The binder, a nanobody, covers a patch of a DUF5611 domain-containing protein from Thermoplasmata where hydrophobic helix side chains lie beside a charged loop, the N-terminus and some strand residues. Structures and outcomes alike come from prediction, and nothing here is measured in the lab.

Target sequence: MREYKIKKGHNVDLQDLVHKYFGVKGDVEKGFKFNAGAIGIVFIQKKGSSLFIDVEPSREKCSDFSVIRKWNDFLFEATGKTAKERKKELTKI

Starting nanobody: QVQLQESGGGLVQAGGSLRVSCAASGRTDRIFTMAWFRQAPGKEREFLAAMFAFNIPKYGDSVRGRFTISRDYAKNSVDLQLDGLRPEDTAVYYCAAGLSYGVSVSEEAKDYWGQGTQVTVSS

Co-folded model of the target and the binder:
Amino acid sequence: MREYKIKKGHNVDLQDLVHKYFGVKGDVEKGFKFNAGAIGIVFIQKKGSSLFIDVEPSREKCSDFSVIRKWNDFLFEATGKTAKERKKELTKI
Amino acid sequence: QVQLQESGGGLVQAGGSLRVSCAASGRTDRIFTMAWFRQAPGKEREFLAAMFAFNIPKYGDSVRGRFTISRDYAKNSVDLQLDGLRPEDTAVYYCAAGLSYGVSVSEEAKDYWGQGTQVTVSS
């Protein structure tokens, strides 16, 4: 389980965004799991100004780096933060 | 935070094989990438292979076809199978881990490093 802080003032319909990227619907406040294809099984939950995400990786080898770009784009739209900004947050306890 | 420990180095004859392993401990839930580098005496550190998240591998040009990376996400470990070894493969092999979702192979993109394990290939 990994915490992603949402940028102050960033306002997005997270349920619509999950549907846009992964084609699924679910209650993001209660949290839910879904199959994200090559990414694996994703759990996502919004709590206040944070997203909590867990990924169970697929056992199938993937050679398509666009999967990583899709994931980074989703996280950017969901949080308003770049991969570099998110990395800095992970270096704190 | 994250500690990396390599194992499996040693002495091997040219043409032989060796498997090096790296175990991660600590805050391993934050690791996106695990990778292998090597450094021969008097040379710059060289990228060998990475396993990103989502079971996506990448290999350095010099080792393509000879080395195979595998990652166990549950055990937070990464192995590098070294096949067709040559005397020029003699080096210290380093495990590295990155927190970034990027696909950079640079050593600057890696946040944690192991102490290294020596691989020596005799002619």
């Amino acid at each position: 389980m990994r915490e992603y802080k949402i940028k102050k003032g960033h306002n997005v319909d997270l349920q619509d965004l999950v549907h846009k990227y992964f084609g699924v619907k679910g209650d993001v406040e209660k949290g839910f799991k879904f199959n994200a294809g090559a990414i694996g099984i994703v759990f996502i939950q919004k709590k206040g100004s944070s997203l909590f995400i867990d990924v169970e990786p697929s056992r199938e080898k993937c050679s398509d780096f666009s999967v990583i770009r899709k994931w980074n784009d989703f996280l950017f739209e969901a949080t308003g933060k770049t991969a570099k900004e998110r990395k800095k947050e992970l270096t704190k306890i | 935070q994250v500690q990396l420990q390599e194992s499996g180095g040693g002495l091997v004859q040219a043409g032989g094989s060796l498997r090096v392993s790296c175990a991660a401990s600590g805050r391993t839930d934050r690791i996106f990438t695990m990778a292998w580098f090597r450094q021969a005496p008097g040379k710059e550190r060289e990228f060998l292979a990475a396993m990103f998240a989502f079971n996506i591998p990448k290999y350095g040009d010099s080792v393509r076809g000879r080395f195979t990376i595998s990652r166990d996400y549950a055990k937070n470990s990464v192995d590098l199978q070294l096949d067709g070894l040559r005397p020029e493969d003699t080096a210290v092999y380093y495990c590295a881990a990155g927190l970034s979702y990027g696909v950079s192979v640079s050593e600057e993109a890696k946040d944690y490093w192991g102490q290294g394990t020596q691989v020596t290939v005799s002619s």

Numbering runs sequentially along each chain, not by an antibody scheme. At the start, CDR2 lies against the target's F65, I68 and the loop from R59 to C62. CDR3 reaches the target's R2, W71 and K87, and CDR1 meets its I68 and L90. Every substitution is in the binder, and each trial is built on and compared with the running best.

## Trial 1: F54M

With F54M in CDR2, predicted affinity falls sharply. F54 fills a hydrophobic pocket formed by the target's I39, V55, V67, I68 and W71, whereas the variant has no reliable placement. Methionine is also hydrophobic, but may be too flexible to anchor the loop.

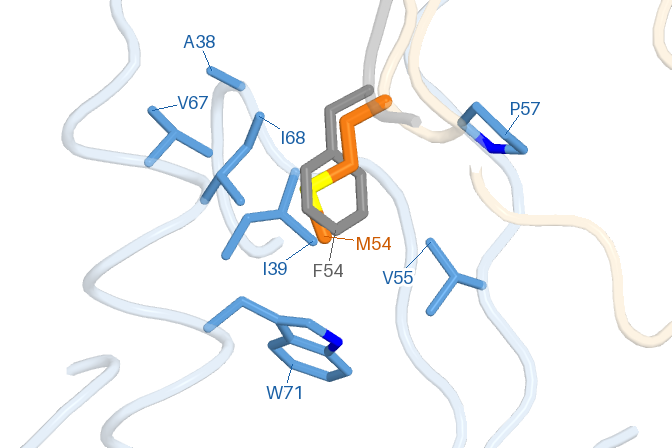
F54M near target I39, I68 and W71, with the old side chain gray, the new one orange and target residues blue. Only one of the repeated predictions is pictured each time, with dashes for its possible hydrogen bonds; the text goes by what most predictions agree on, which may be fewer bonds.

## Trial 2: N55S and A109F

N55S in CDR2 and A109F in CDR3 together rank far lower. N55 hydrogen-bonds to the backbone of target R59 and E60, which a shorter serine may not reach. A109 only grazes target K87, and phenylalanine adds considerable bulk there. The variant's pose is uncertain, and either change could be responsible.

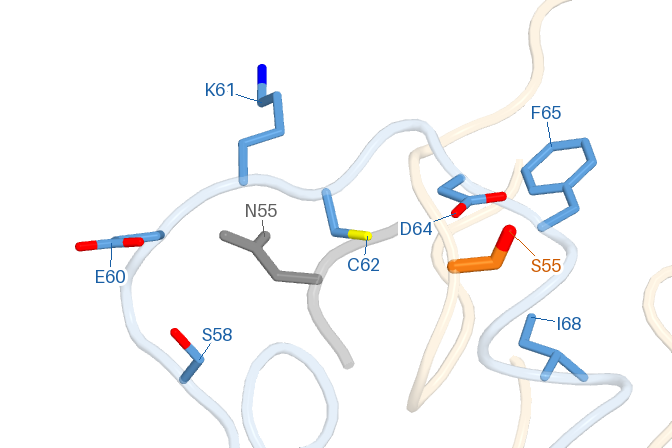
N55S overlaid on the earlier pose, near target E60, K61 and C62.

## Trial 3: N55G and Y101G

Combining N55G with Y101G in CDR3 gives a design predicted to bind much worse. Y101 hydrogen-bonds to target R2 and Y4 and rests against W71, N72 and L75. Glycine removes that ring and the amide of N55, and probably loosens both loops. No dependable complex emerges.

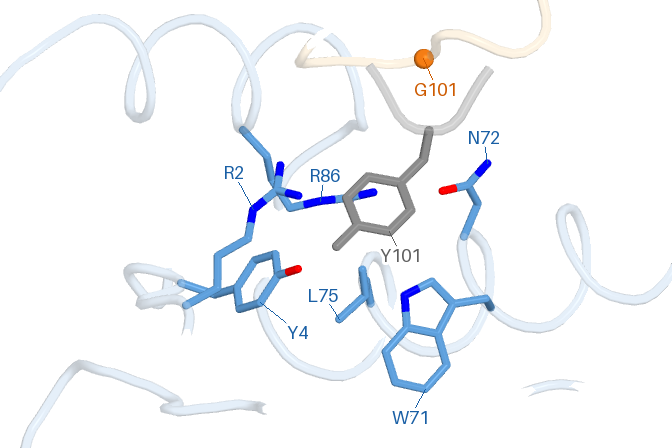
Y101G overlaid on the earlier pose, near target R2, Y4 and W71.

## Trial 4: D111W

D111W in CDR3 comes out far behind in the prediction. D111 forms a salt bridge with target K87, which a bulky, neutral tryptophan cannot make. The variant cannot be placed reliably, so lost charge and added size both remain possible causes.

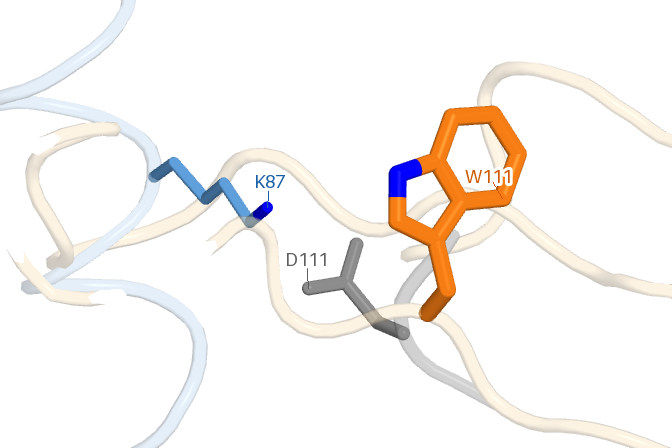
D111W overlaid on the earlier pose, beside target K87.

## Trial 5: F52V and V103S

F52V in CDR2 plus V103S in CDR3 ranks much lower. F52 covers target F65 and I68, and V103 also touches I68. A smaller side chain and a polar one plausibly leave this hydrophobic patch poorly covered, though the pose is too uncertain to show it.

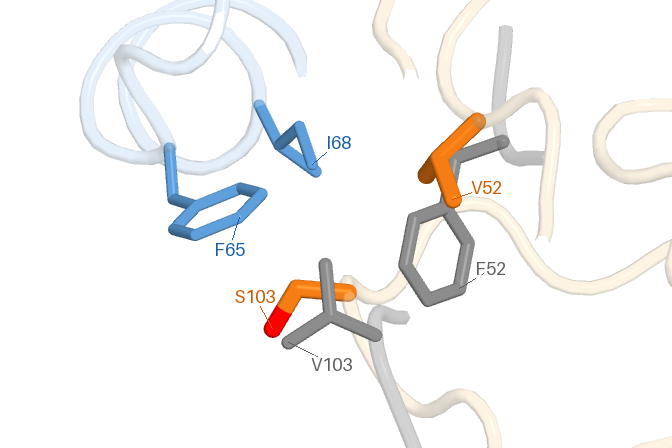
F52V and V103S near target F65 and I68.

## Trial 6: I56L and D111F

Under I56L in CDR2 and D111F, predicted affinity falls steeply, and the complex is poorly defined. I56 sits against target C62, F65 and I68, where leucine offers the same volume in a different shape. Phenylalanine cannot keep the salt bridge to target K87, so the leucine need not be the cause.

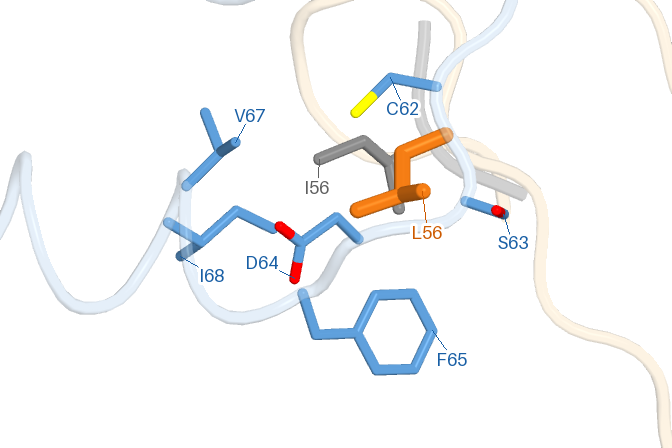
I56L overlaid on the earlier pose, near target C62, F65 and I68.

## Trial 7: Y101G and D111A

The pair Y101G and D111A is predicted to bind worse. CDR3 gives up both its ring against target W71 and its charge beside target K87. With no trustworthy pose, the contacts do not explain why this drop is smaller than that of D111W alone.

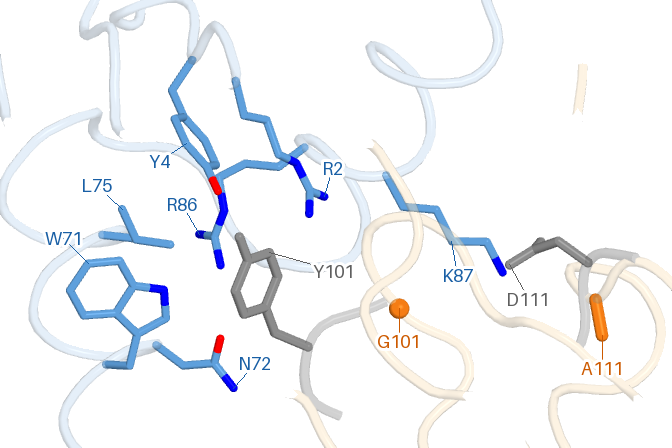
Y101G and D111A overlaid on the earlier pose, near target W71 and K87.

## Trial 8: F32Y and Y101R

F32Y in CDR1 with Y101R ranks lower, and its placement is unclear. F32 touches target I68, a nonpolar partner with little to offer a hydroxyl. Arginine replaces a ring next to target R2 with a like charge, which may be unfavorable.

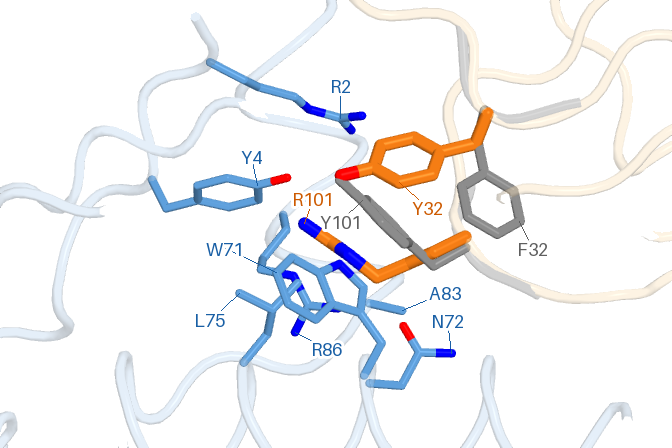
F32Y and Y101R overlaid on the earlier pose, near target R2, Y4 and W71.

## Trial 9: F54I and P57G

With F54I and P57G, both in CDR2, predicted affinity rises. I54 keeps target I39 and I68 but no longer reaches V55, V67 or W71. The binder's P57 lies against target K61, while its replacement only brushes target F65. Binder A53 gains contact with target P57 and a backbone hydrogen bond to target R59, although binder F52 and I56 leave target I68.

A compact branched side chain and a more flexible backbone may let the loop reseat, but their effects cannot be separated. Both substitutions enter the running best.

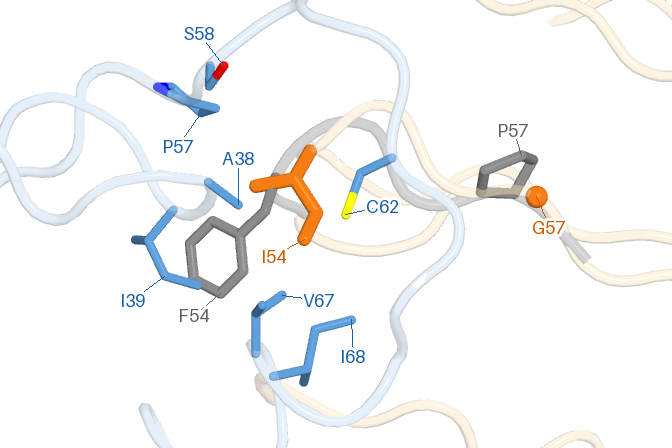
F54I and P57G near target I39, C62 and I68.

## Trial 10: R30Q and I56V

R30Q in CDR1 together with I56V comes out ahead in the prediction. R30 reaches target L90, whereas Q30 hydrogen-bonds to the backbone of target M1; both bond to target R2 through their own backbone. V56 keeps target C62 and F65 and adds K61, and binder I54 gains a backbone hydrogen bond with target C62.

A neutral amide may suit the positively charged N-terminus better than arginine, though neither substitution is tested alone. Binder D29 also bonds to target M1 but approaches the like charge of target D54. Both substitutions are carried forward.

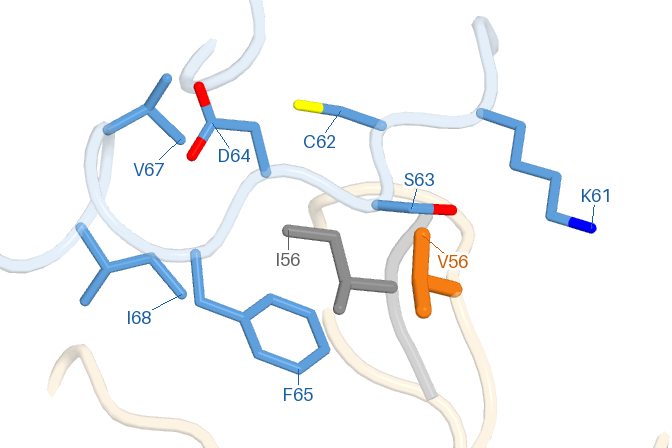
I56V near target K61, C62 and F65.

## Trial 11: N55G and S100Y

N55G with S100Y in CDR3 is predicted to bind far worse. Glycine removes the side chain that lies along target R59 and bonds to its backbone. S100 is at the fringe of target K87, where tyrosine may not fit. The pose is too doubtful to tell these effects apart.

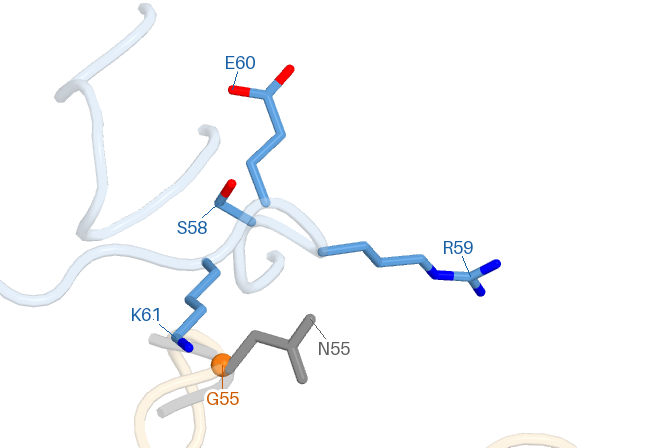
N55G overlaid on the earlier pose, near target R59, E60 and K61.

## Trial 12: F32V

F32V ranks higher. The phenylalanine rests on target I68, while valine only skims target R2. Binder A53 now covers target I68, F52 regains target F65, and Q30 adds a hydrogen bond to target R2. Binder D29 moves away from target D54, and I54 loses its backbone bond with target C62.

The smaller residue seems to help indirectly, by letting its neighbors settle. F32V joins the running best.

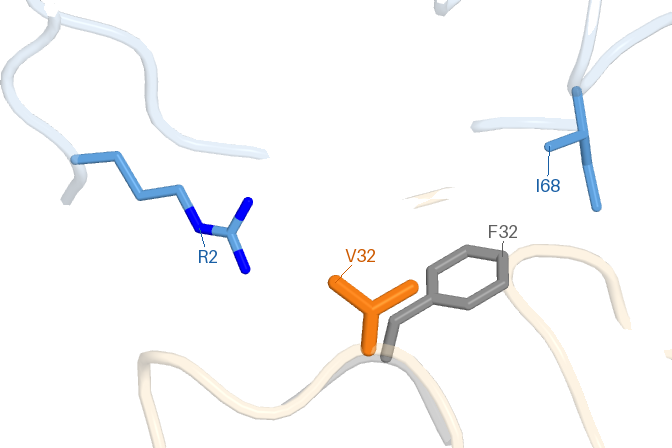
F32V near target R2 and I68.

## Trial 13: L99I and Y101G

For L99I and Y101G, both in CDR3, predicted affinity falls a long way. L99 leans on target K87 and bonds to target R2 through its backbone, which a beta-branched isoleucine might disturb. Glycine removes the ring covering target W71 and L75. The variant finds no convincing position.

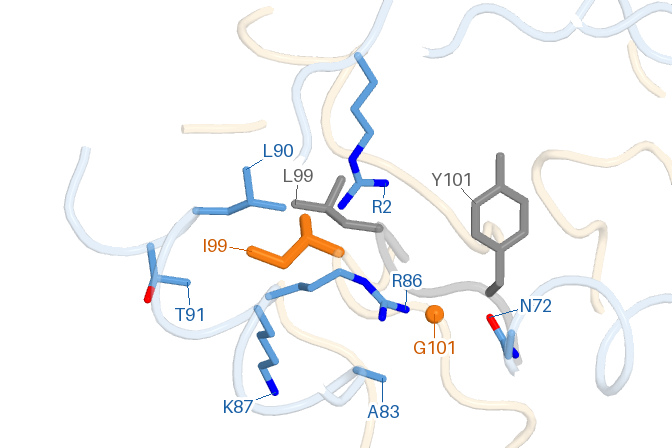
L99I and Y101G near target R2, N72 and K87.

## Trial 14: V32I and A53G

V32I plus A53G in CDR2 finishes far behind in the prediction, with an unresolved pose. Glycine takes away the methyl group that now touches target I68, and isoleucine adds bulk where V32 has only a glancing contact with target R2. Either could undo the preceding fit.

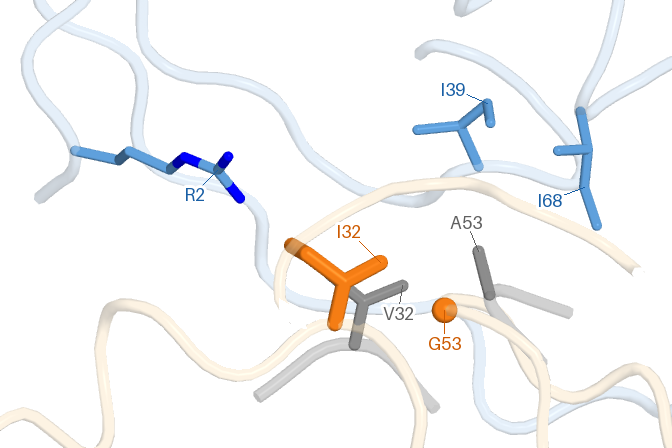
V32I and A53G near target R2, I39 and I68.

## Trial 15: Y101L and D111R

Y101L with D111R ranks far lower and has no credible placement. Leucine lacks the flat ring that meets target W71 and L75. Arginine turns the salt bridge with target K87 into a likely repulsion.

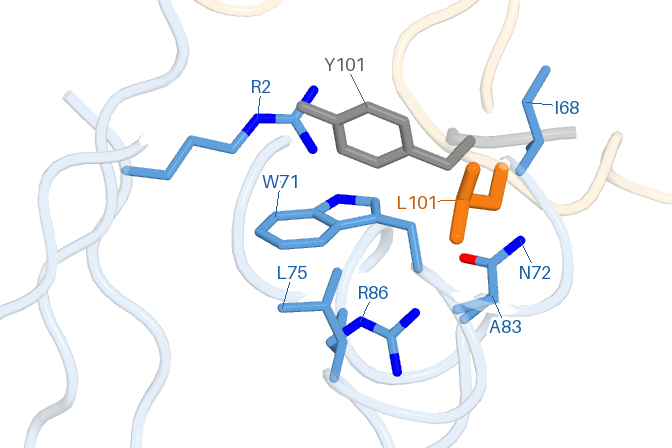
Y101L overlaid on the earlier pose, near target W71, N72 and L75.

## Trial 16: I54M and S100G

I54M and S100G are together predicted to bind much worse. I54 now contacts target A38, C62, F65 and I68, while methionine reaches toward I39, V67 and W71 instead. G100 loses the light touch of S100 on target A83. Binder Q30 loses hydrogen bonds to target M1 and R2, and N55 stops packing against target R59.

Entering the pocket may cost contacts elsewhere. This fits the F54M result, although S100G could contribute.

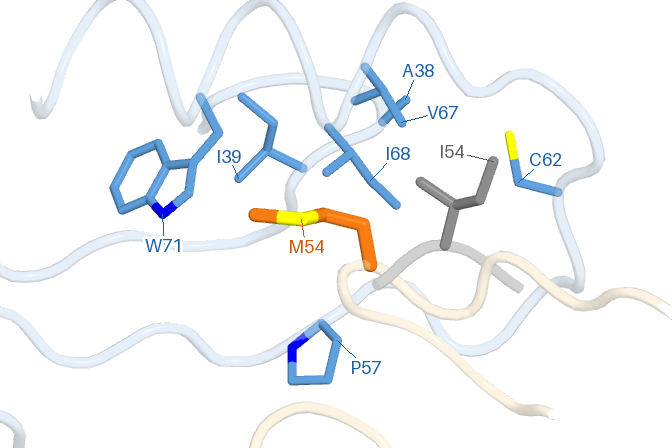
I54M near target I39, V67 and W71.

## Trial 17: F52L and A53D

Predicted affinity falls heavily with F52L and A53D. Leucine removes the aromatic partner of target F65, and aspartate puts a charge where alanine meets hydrophobic target I68. Burying that charge is probably costly, but the uncertain pose cannot confirm it.

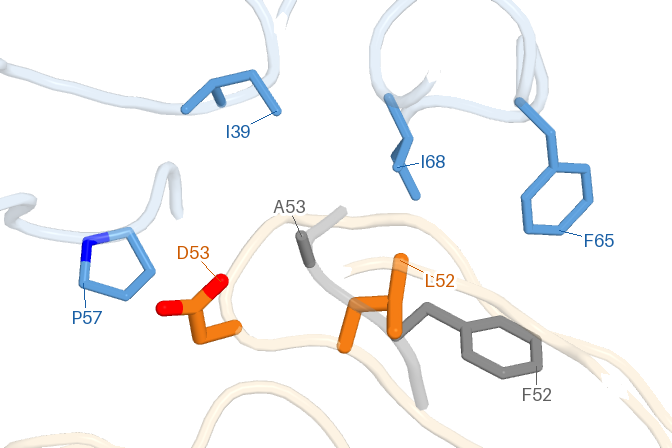
F52L and A53D overlaid on the earlier pose, near target F65 and I68.

## Trial 18: Y101L

Y101L alone comes out far behind in the prediction, again without a reliable complex. Leucine is therefore enough to cause a large drop even with D111 intact. Hydrophobicity alone appears insufficient against target W71 and L75, and the shape or hydroxyl of tyrosine probably matters.

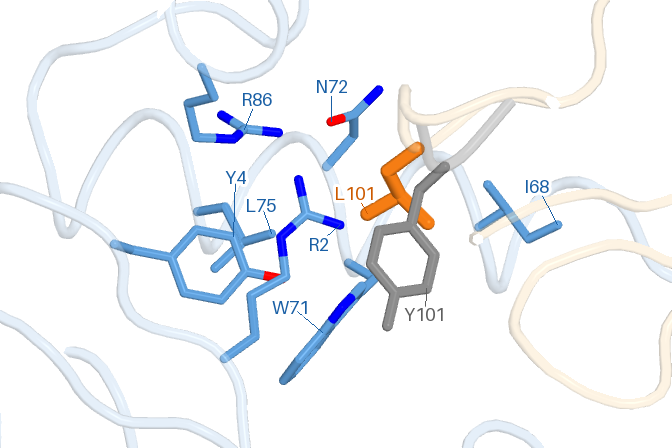
Y101L near target W71, N72 and L75.

## Trial 19: Q30D

Q30D ranks much lower. Q30 hydrogen-bonds to target M1 and R2, but D30 loses those bonds and lies against target L90. Binder N55 also loses its backbone bond with target C62. Although a negative charge might seem to suit target R2, aspartate may be too short, or poorly tolerated beside binder D29.

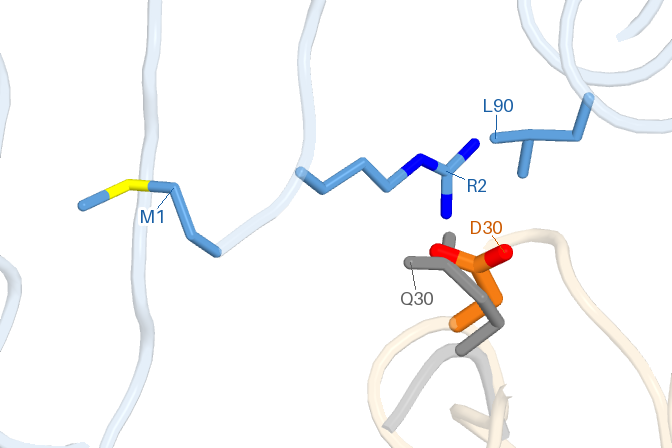
Q30D near target M1, R2 and L90.

## The resulting design

The overall best is the design from trial 12, carrying R30Q, F32V, F54I, I56V and P57G. It is predicted to bind far better than the start, with moderate confidence in the modelled interface.

Final nanobody: QVQLQESGGGLVQAGGSLRVSCAASGRTDQIVTMAWFRQAPGKEREFLAAMFAINVGKYGDSVRGRFTISRDYAKNSVDLQLDGLRPEDTAVYYCAAGLSYGVSVSEEAKDYWGQGTQVTVSS

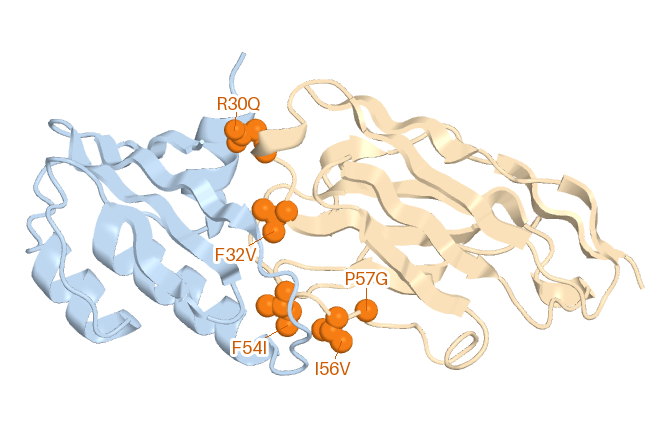
The final complex, with the target pale blue, the binder pale orange and side chains that differ from the start as orange spheres.

## What this target wants from a binder

The predictions favor hydrophobic cover for target F65 and I68, supplied by the binder's F52, V103 and compact A53, I54 and V56. Beside them, binder N55 offers an amide to the backbone of target R59 and pairs its own backbone with target C62. In CDR3 they favor tyrosine at 101 against target W71 and L75, and aspartate at 111 opposite target K87. In CDR1 they favor glutamine at 30 for target M1 and R2, and a small valine at 32.

The clearest things to avoid, each tested alone, are methionine at binder position 54, leucine at 101, tryptophan at 111 and aspartate at 30. The predictions also disfavor shrinking F52 or N55 and replacing A53, but that evidence comes only from paired substitutions, as does the support for I54, V56 and G57.